Edits to a minibinder against YmcA

Target, the cell fate regulator YmcA from Bacillaceae: MTYTKEQIIEKALELADMISNTEEVSFYKKAEEKINGHEKVQGLIAEIKKHQKEAVNLQHYRKHEALKQVEEKIDRLMNEVDEIPLVKEFKQSQTEVNDLLQMIASTISDTVTNKITNSNN

Starting binder, 73 residues: SRSPESRLARAVIRKYAIWRAFFPPPSPEGQELFLRAEDALENGEEDDEPILRFLAAQPTEVRLTFGLLALIS

Modelled complex:
């Protein structure tokens, strides 16, 4: 039995819709909205990004002592953001969704690979 | 106007940016590629090269996972 590309894409879209309606993904989307609207978290992320850009520049110019000081600043900012309860909630939800999506992707990949190997036998 | 492939690639970077903000960077080289790609998005650059270069450097598992995440959003 042979399936068209259009039939395969239709099934993929059905799967994406099912995944979108899981409790895990619904919770992740709500947590993401809260993170995106949280002024303190967004301010800390922007500050971390600023120093990460500075660190890249210092590494290019081989300013190792200054680089170490900037990396320590980044570490302190990361620790500060990690103490925020909303950030802990988001990291847990992101981990759960990412684990689910990685399992789905691996299952599909492994199944297709197994069927190719068995057919060649 | 942007191709569907370009739009998906940019959506993946946005989801990756959220993920990376809360986890340590993978490597100095990976961090530099990511920051350049994010700057291209923020500056509205039409050239996809920084975006595609970052994605090409990621493991296949990472590309698939964030691709799915971008599509279900």
């Amino acid at each position: 039995m042979t399936y068209t590309k259009e039939q395969i894409i239709e099934k993929a879209l059905e799967l994406a819709d099912m995944i979108s309606n899981t409790e895990e993904v619904s919770f992740y989307k709500k947590a993401e909205e809260k993170i995106n609207g949280h002024e303190k978290v967004q301010g800390l992320i922007a500050e971390i990004k600023k120093h990460q850009k500075e660190a890249v520049n210092l590494q290019h110019y081989r300013k190792h002592e200054a680089l170490k000081q900037v990396e320590e600043k980044i570490d302190r900012l990361m620790n500060e953001v990690d103490e925020i309860p909303l950030v802990k909630e988001f990291k847990q939800s992101q981990t759960e969704v990412n684990d689910l999506l990685q399992m789905i992707a691996s299952t599909i990949s492994d199944t297709v690979t197994n069927k190719i190997t068995n057919s060649n036998n | 106007s942007r191709s569907p492939e370009s739009r998906l690639a940019r959506a993946v970077i946005r989801k990756y940016a959220i993920w990376r903000a809360f986890f340590p960077p993978p490597s100095p080289e990976g961090q530099e590629l990511f920051l350049r790609a994010e700057d291209a998005l923020e500056n509205g650059e039409e050239d996809d090269e920084p975006i595609l270069r970052f994605l090409a450097a990621q493991p296949t598992e990472v590309r698939l996972t964030f691709g799915l995440l971008a599509l279900i959003s």

All structures and binding outcomes were computed, not measured.

1. Applied to the starting binder, L35E/L69Q was predicted to be highly detrimental to binding. Binder L35 had rested against target Q52 and K53, and L69 against target Y28 and L101. The candidate could not be placed reliably, so its contacts were unknown, but making both leucines polar plausibly removed useful hydrophobic packing.

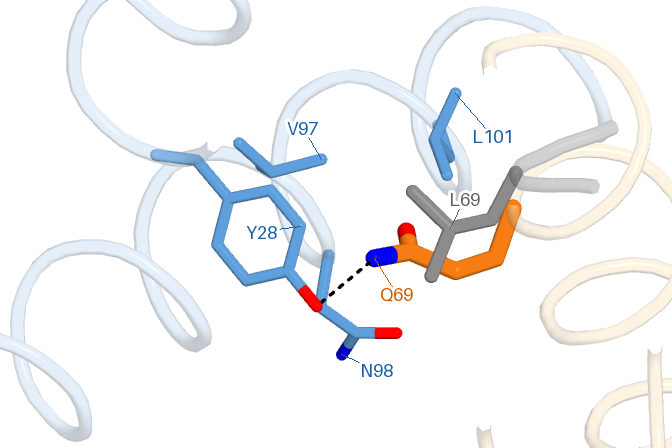
L69Q near target Y28, V97, N98 and L101, with the old side chain gray, the new one orange and target residues blue. Each close-up shows one of several predicted models, with close polar atoms joined by dashes; only those that persist from model to model count as bonds in the text.

2. The predicted consequence of K15R/I18S/E38Q for complex formation was a loss. In the parent, K15 and E38 formed salt bridges with target E32 and K49, respectively, and I18 lay against target F90. No dependable pose emerged. Serine offers little packing surface and glutamine has no charge, so either could have contributed.

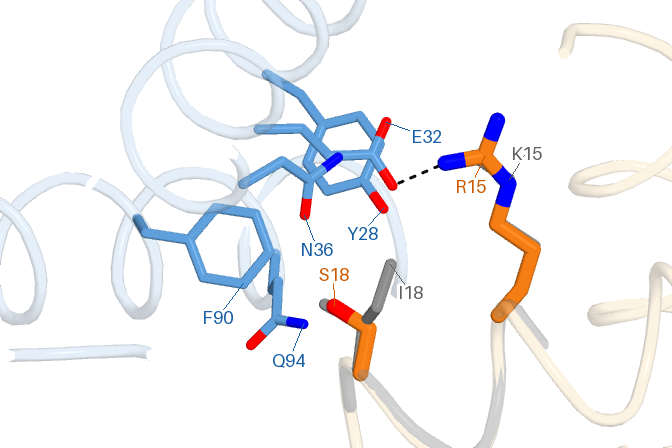
I18S and K15R near target Y28, E32, N36 and F90.

3. Relative to the parent, I18V/R20Y/F23E was predicted to bind about equally well, and the parent was kept. Valine preserved the contact with target F90. R20 had only grazed target Q52 and F23 had lain against target K91, while neither replacement engaged the target steadily. The original side chains at 20 and 23 therefore seemed dispensable.

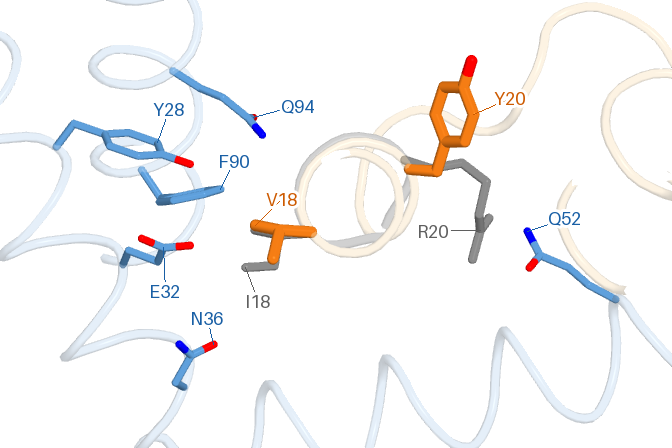
I18V and R20Y with target Y28, E32, Q52 and F90.

4. R20K/E42S/S73P was expected to bind much worse. Binder E42 had formed a salt bridge with target K49, whereas R20 and S73 had only brushed target Q52 and K29. The candidate's placement was uncertain. Losing the charge pair, or constraining the C-terminal backbone with proline, might have been responsible.

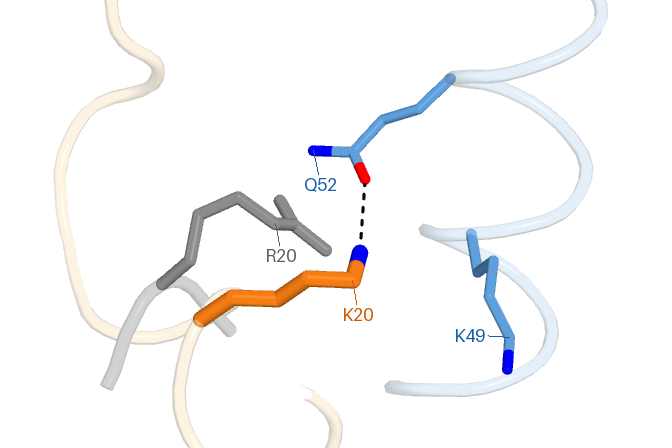
R20K near target K49 and Q52.

5. Q31V/I72Y was predicted to be neutral for binding and was not carried forward. At binder position 31, a hydrogen bond to target Q52 gave way to packing against it. Y72 left target I19 and V25 for A16, D17 and S20, while keeping the backbone hydrogen bond to target K29. These exchanges may have roughly balanced.

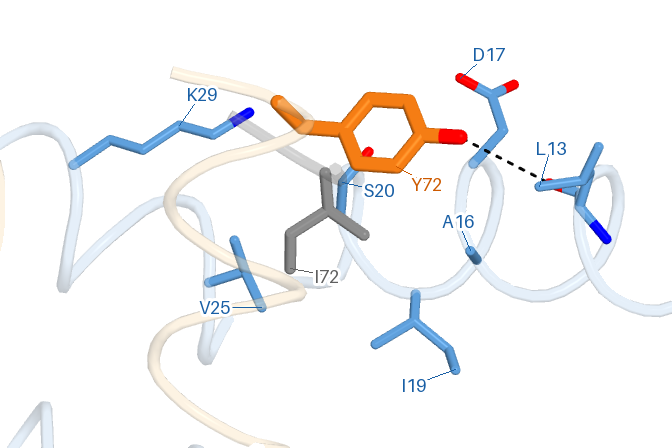
I72Y among target A16, D17, I19, S20, V25 and K29.

6. I18Q/E38D/I72V brought a predicted gain in binding, and this candidate became the parent. Q18 still lay against target F90, but its amide added hydrogen bonds to target Y28, E32 and N36, which isoleucine could not make. D38 retained the salt bridge with target K49. V72 touched target A16 and I19 and added a backbone hydrogen bond to S20. The polar network around Q18 was an attractive explanation, although no edit was tested alone.

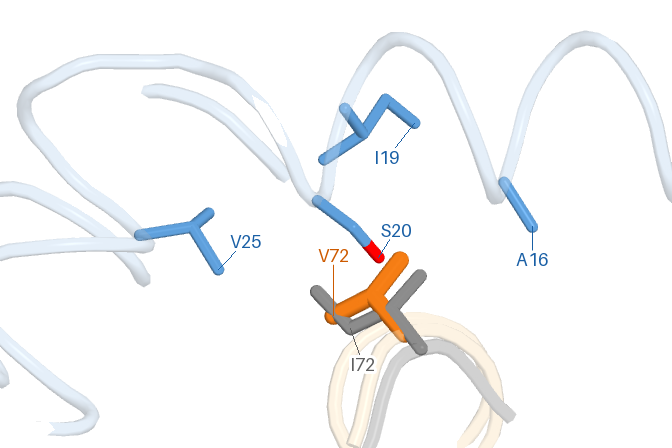
I72V beside target A16, I19, S20 and V25.

7. Against the new parent, K15E/Q18E gave far weaker predicted binding. The salt bridge from binder K15 to target E32 disappeared, as did the hydrogen bonds of Q18. Although E15 hydrogen-bonded to target Y28, both new carboxylates sat close to target E32, suggesting that repulsion had replaced attraction.

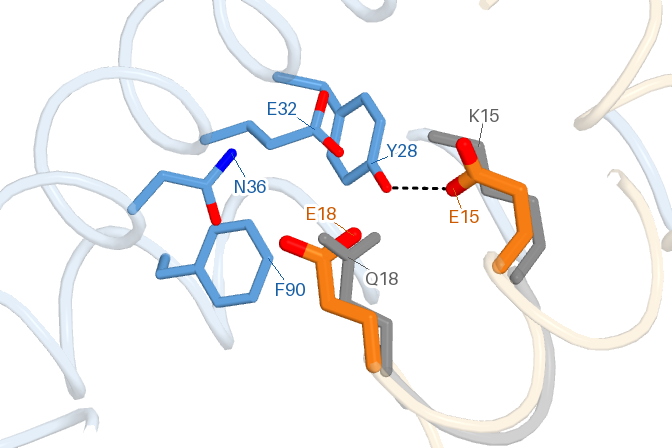
Q18E and K15E near target Y28, E32, N36 and F90.

8. For F22K/V72I, the prediction was much worse binding. Binder F22 had occupied a largely hydrophobic pocket formed by target I35, V41, I45, V87, F90 and K91. K22 lay outside it, against target Q94 and T95, and binder A21 lost contact with target I45. Since I72 merely restored the starting residue and still touched target I19 and V25, the vacated pocket was the likelier cause.

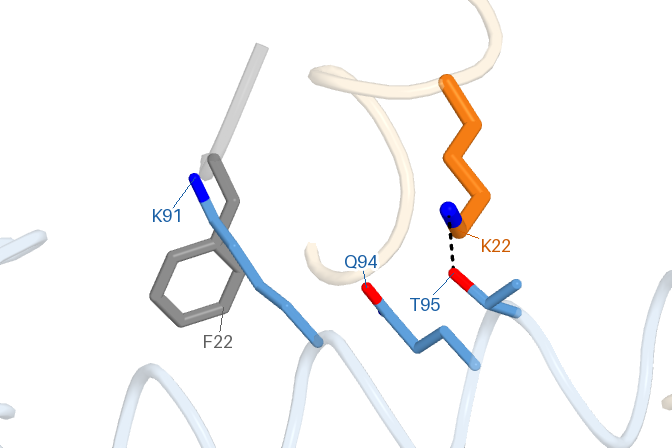
F22K near target K91, Q94 and T95, with the old binder superimposed on the new pose.

9. L68A/L69R was predicted to be detrimental to binding. Both binder leucines had packed against target L101, and L69 also against target Y28. A68 hardly reached L101, and R69 only skimmed target Q94, N98 and L101. This patch appeared to need nonpolar bulk from the binder's fourth helix.

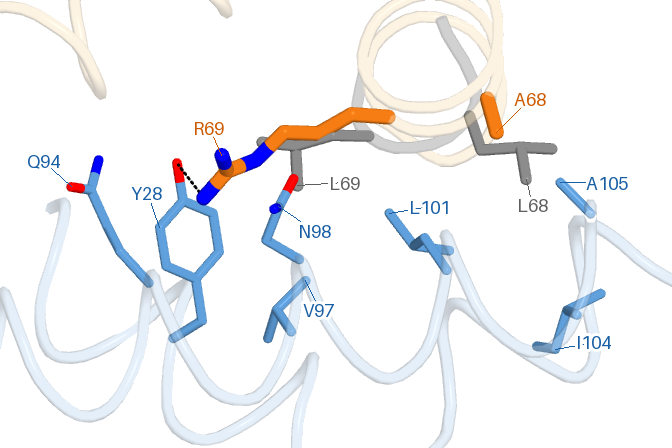
L69R and L68A near target Y28, Q94, N98 and L101.

10. The modelled effect of F23N/L68I on complex formation was a gain, and both edits were carried forward. N23 gave up the phenylalanine's contact with target K91 and only brushed target M78. I68 stayed against target L101, which binder T65 now also reached. These modest changes did not clearly explain the improvement.

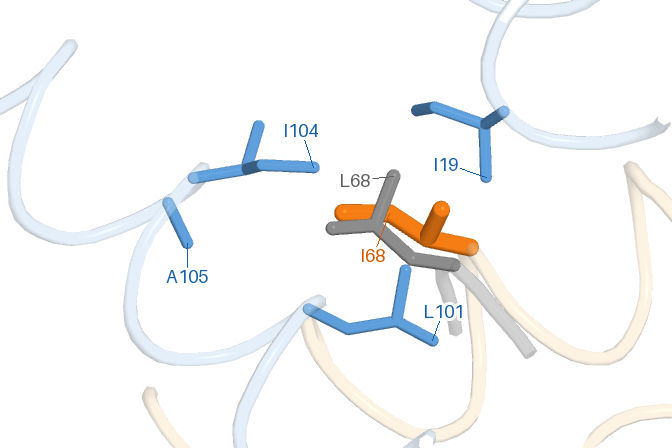
L68I beside target I19, L101, I104 and A105.

11. Compared with the parent, F22L/E42K/S73A was predicted to bind far more weakly. L22 remained in the pocket but no longer reached target V41. The charge reversal at binder position 42 abolished the salt bridge with target K49. A73 gained packing against target Y28 and K29, apparently too little to offset a less filled pocket and a lost charge pair.

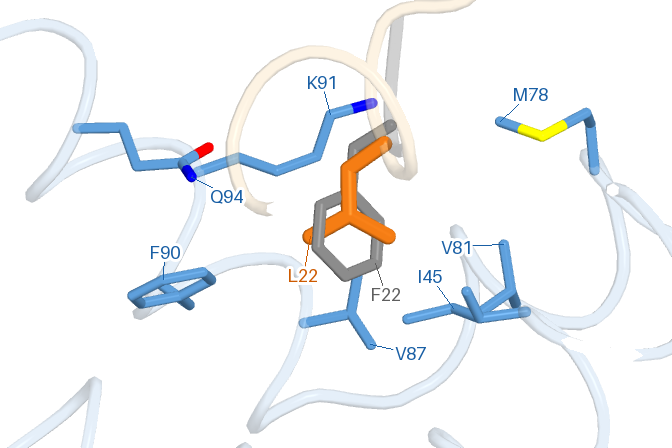
F22L among target I45, V81, V87, F90 and K91.

12. Much worse binding was expected for K15I/W19L. I15 could not pair with target E32 and made only marginal contact with target Y28. Binder W19 had lain against target Q94, whereas L19 touched target F90. Binder Q18 also lost its hydrogen bond to target Y28, and F22 its contact with target V41, suggesting a wider disturbance along the first helix.

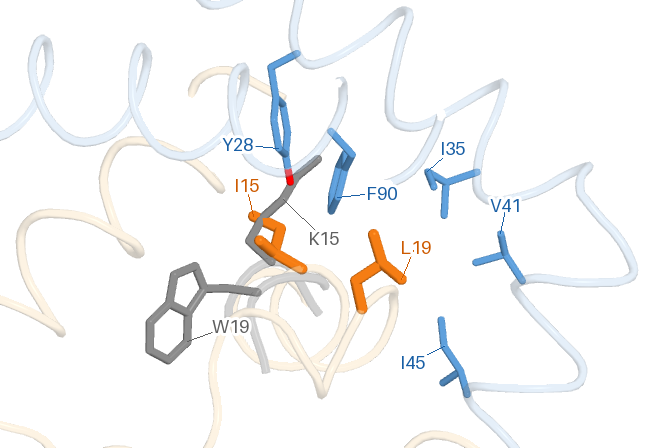
W19L and K15I with target Y28, I35 and F90, the old binder being overlaid on the new pose.

13. Applied to the parent, F22Y/I68L was predicted to be beneficial for binding, and the candidate replaced it. Y22 kept an aromatic ring in the pocket, touching target I35 in place of V81, and added a hydrogen bond to target Q42, as its hydroxyl allows. The restored L68 contacted target A105 as well as L101. Binder K15 and N23 gained hydrogen bonds to target Y28 and Q94, respectively, while those to target Q52 and H60 were lost. Either edit could have contributed.

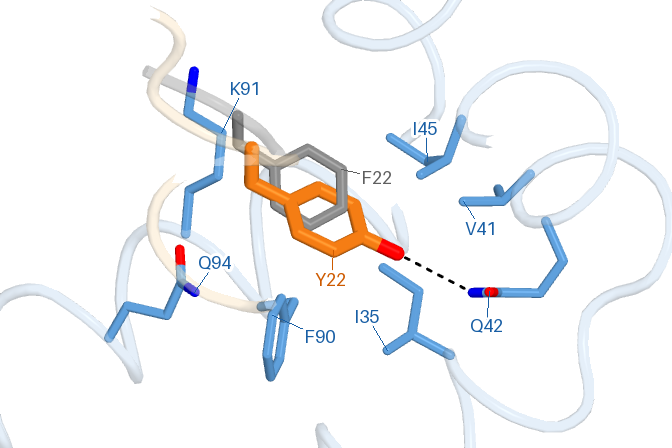
F22Y among target I35, V41, Q42, I45, F90 and K91.

14. Y22K/E29D/L68K led to a large predicted loss of binding, with no trustworthy pose. In the parent, Y22 filled the pocket, L68 covered target L101 and A105, and the backbone of E29 hydrogen-bonded to target Q59. Placing lysines at two hydrophobic sites probably mattered more than shortening the acidic loop residue.

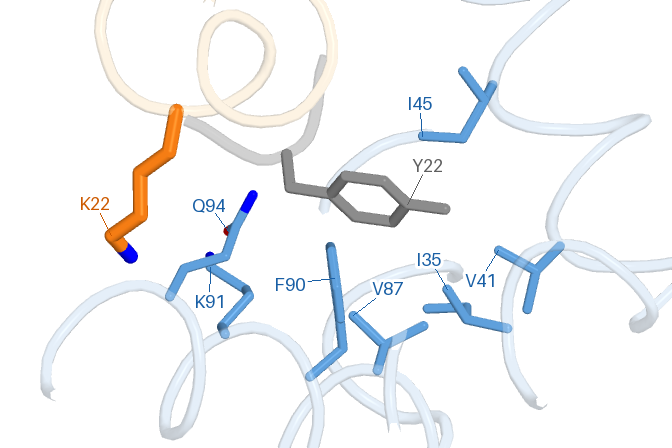
Y22K near target I35, V41, I45, V87 and F90, with the candidate superimposed on the parent's pose.

15. Relative to the parent, A21Y/E32I gave weaker predicted binding. Y21 extended the alanine's contact with target I45 to K49 and Q52, and I32 touched target V56 as binder E32 had. The contacts did not account for the decline, and a broader footprint was no guarantee of improvement.

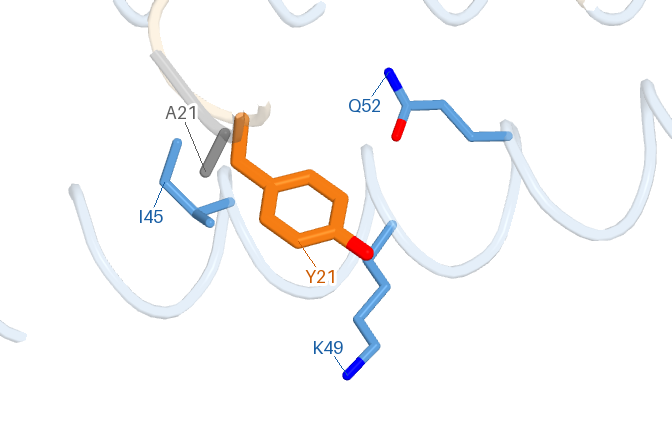
A21Y beside target I45, K49 and Q52.

16. E5A/Y22L/P28L was expected to bind much worse. Binder position 5 made no lasting target contact before or after. L22 lost target I35 and V41 and the hydrogen bond to Q42. In the loop, P28 had touched target A55, V56 and Q59, whereas L28 touched Q59 and L67. The result again suggested that leucine underfilled the pocket, although removing the rigid proline may also have mattered.

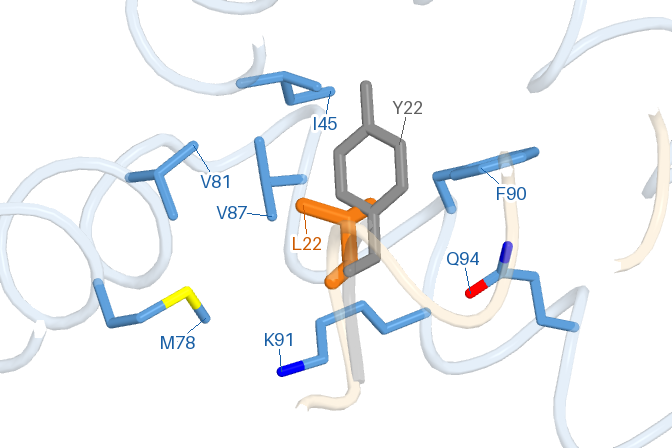
Y22L among target I45, V81, V87, F90 and K91.

17. E29Q/L64Y/V72H was predicted to be strongly detrimental to binding. Q29 lost the backbone hydrogen bond to target Q59, and Y64 touched target A105 as leucine had. H72 exchanged packing on target I19 and V25 for contact with A16 and a hydrogen bond to S20, while binder L69 lost target L101. Looser packing of the fourth helix was a possible cause, but a similar shift at position 72 had been tolerated with tyrosine in candidate 5.

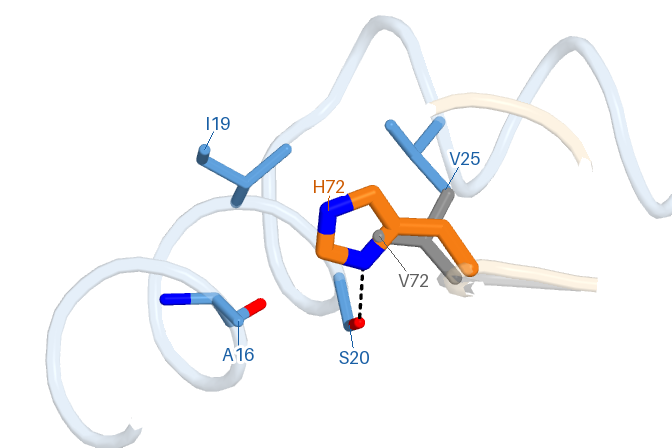
V72H near target A16, I19, S20 and V25.

The best design was candidate 13, which differed from the start by I18Q/F22Y/F23N/E38D/I72V and was predicted to bind far better, with a confidently modelled interface.

Final binder: SRSPESRLARAVIRKYAQWRAYNPPPSPEGQELFLRADDALENGEEDDEPILRFLAAQPTEVRLTFGLLALVS

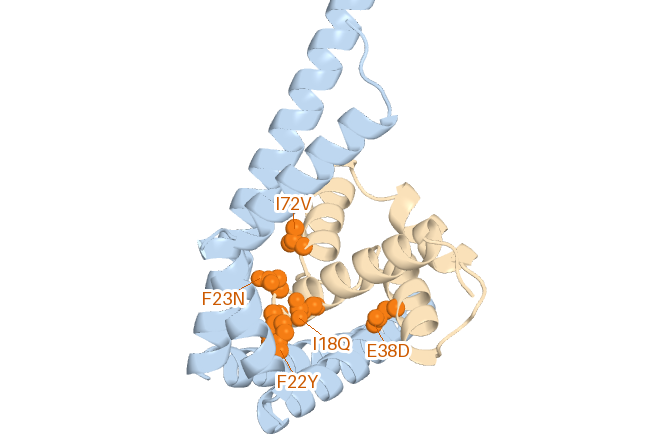
The final complex, with the target pale blue, the binder pale orange and side chains that differ from the start as orange spheres.

Because edits were always combined, preferences at single positions remained inferences. The predictions favored an aromatic residue at binder position 22, filling the pocket of target I35, V41, I45, V87 and F90, with tyrosine also reaching Q42. Nearby, they favored a lysine at 15 and a neutral amide at 18 to engage target E32 and Y28. Acidic residues at binder positions 38, 39 and 42 complemented target K49 and K53. On the fourth helix, the favored designs had leucine or isoleucine at 68 and leucine at 69 against target L101, with valine at 72 against target I19 and V25. Position 23 tolerated polar residues.

The predictions disfavored candidates with lysine or leucine at binder position 22, acids facing target E32, no acid at 38 or 42, or small or polar residues at 68 and 69. Overall, they favored adding hydrogen bonds at the edges of hydrophobic contacts while preserving the packing and the charge pairs.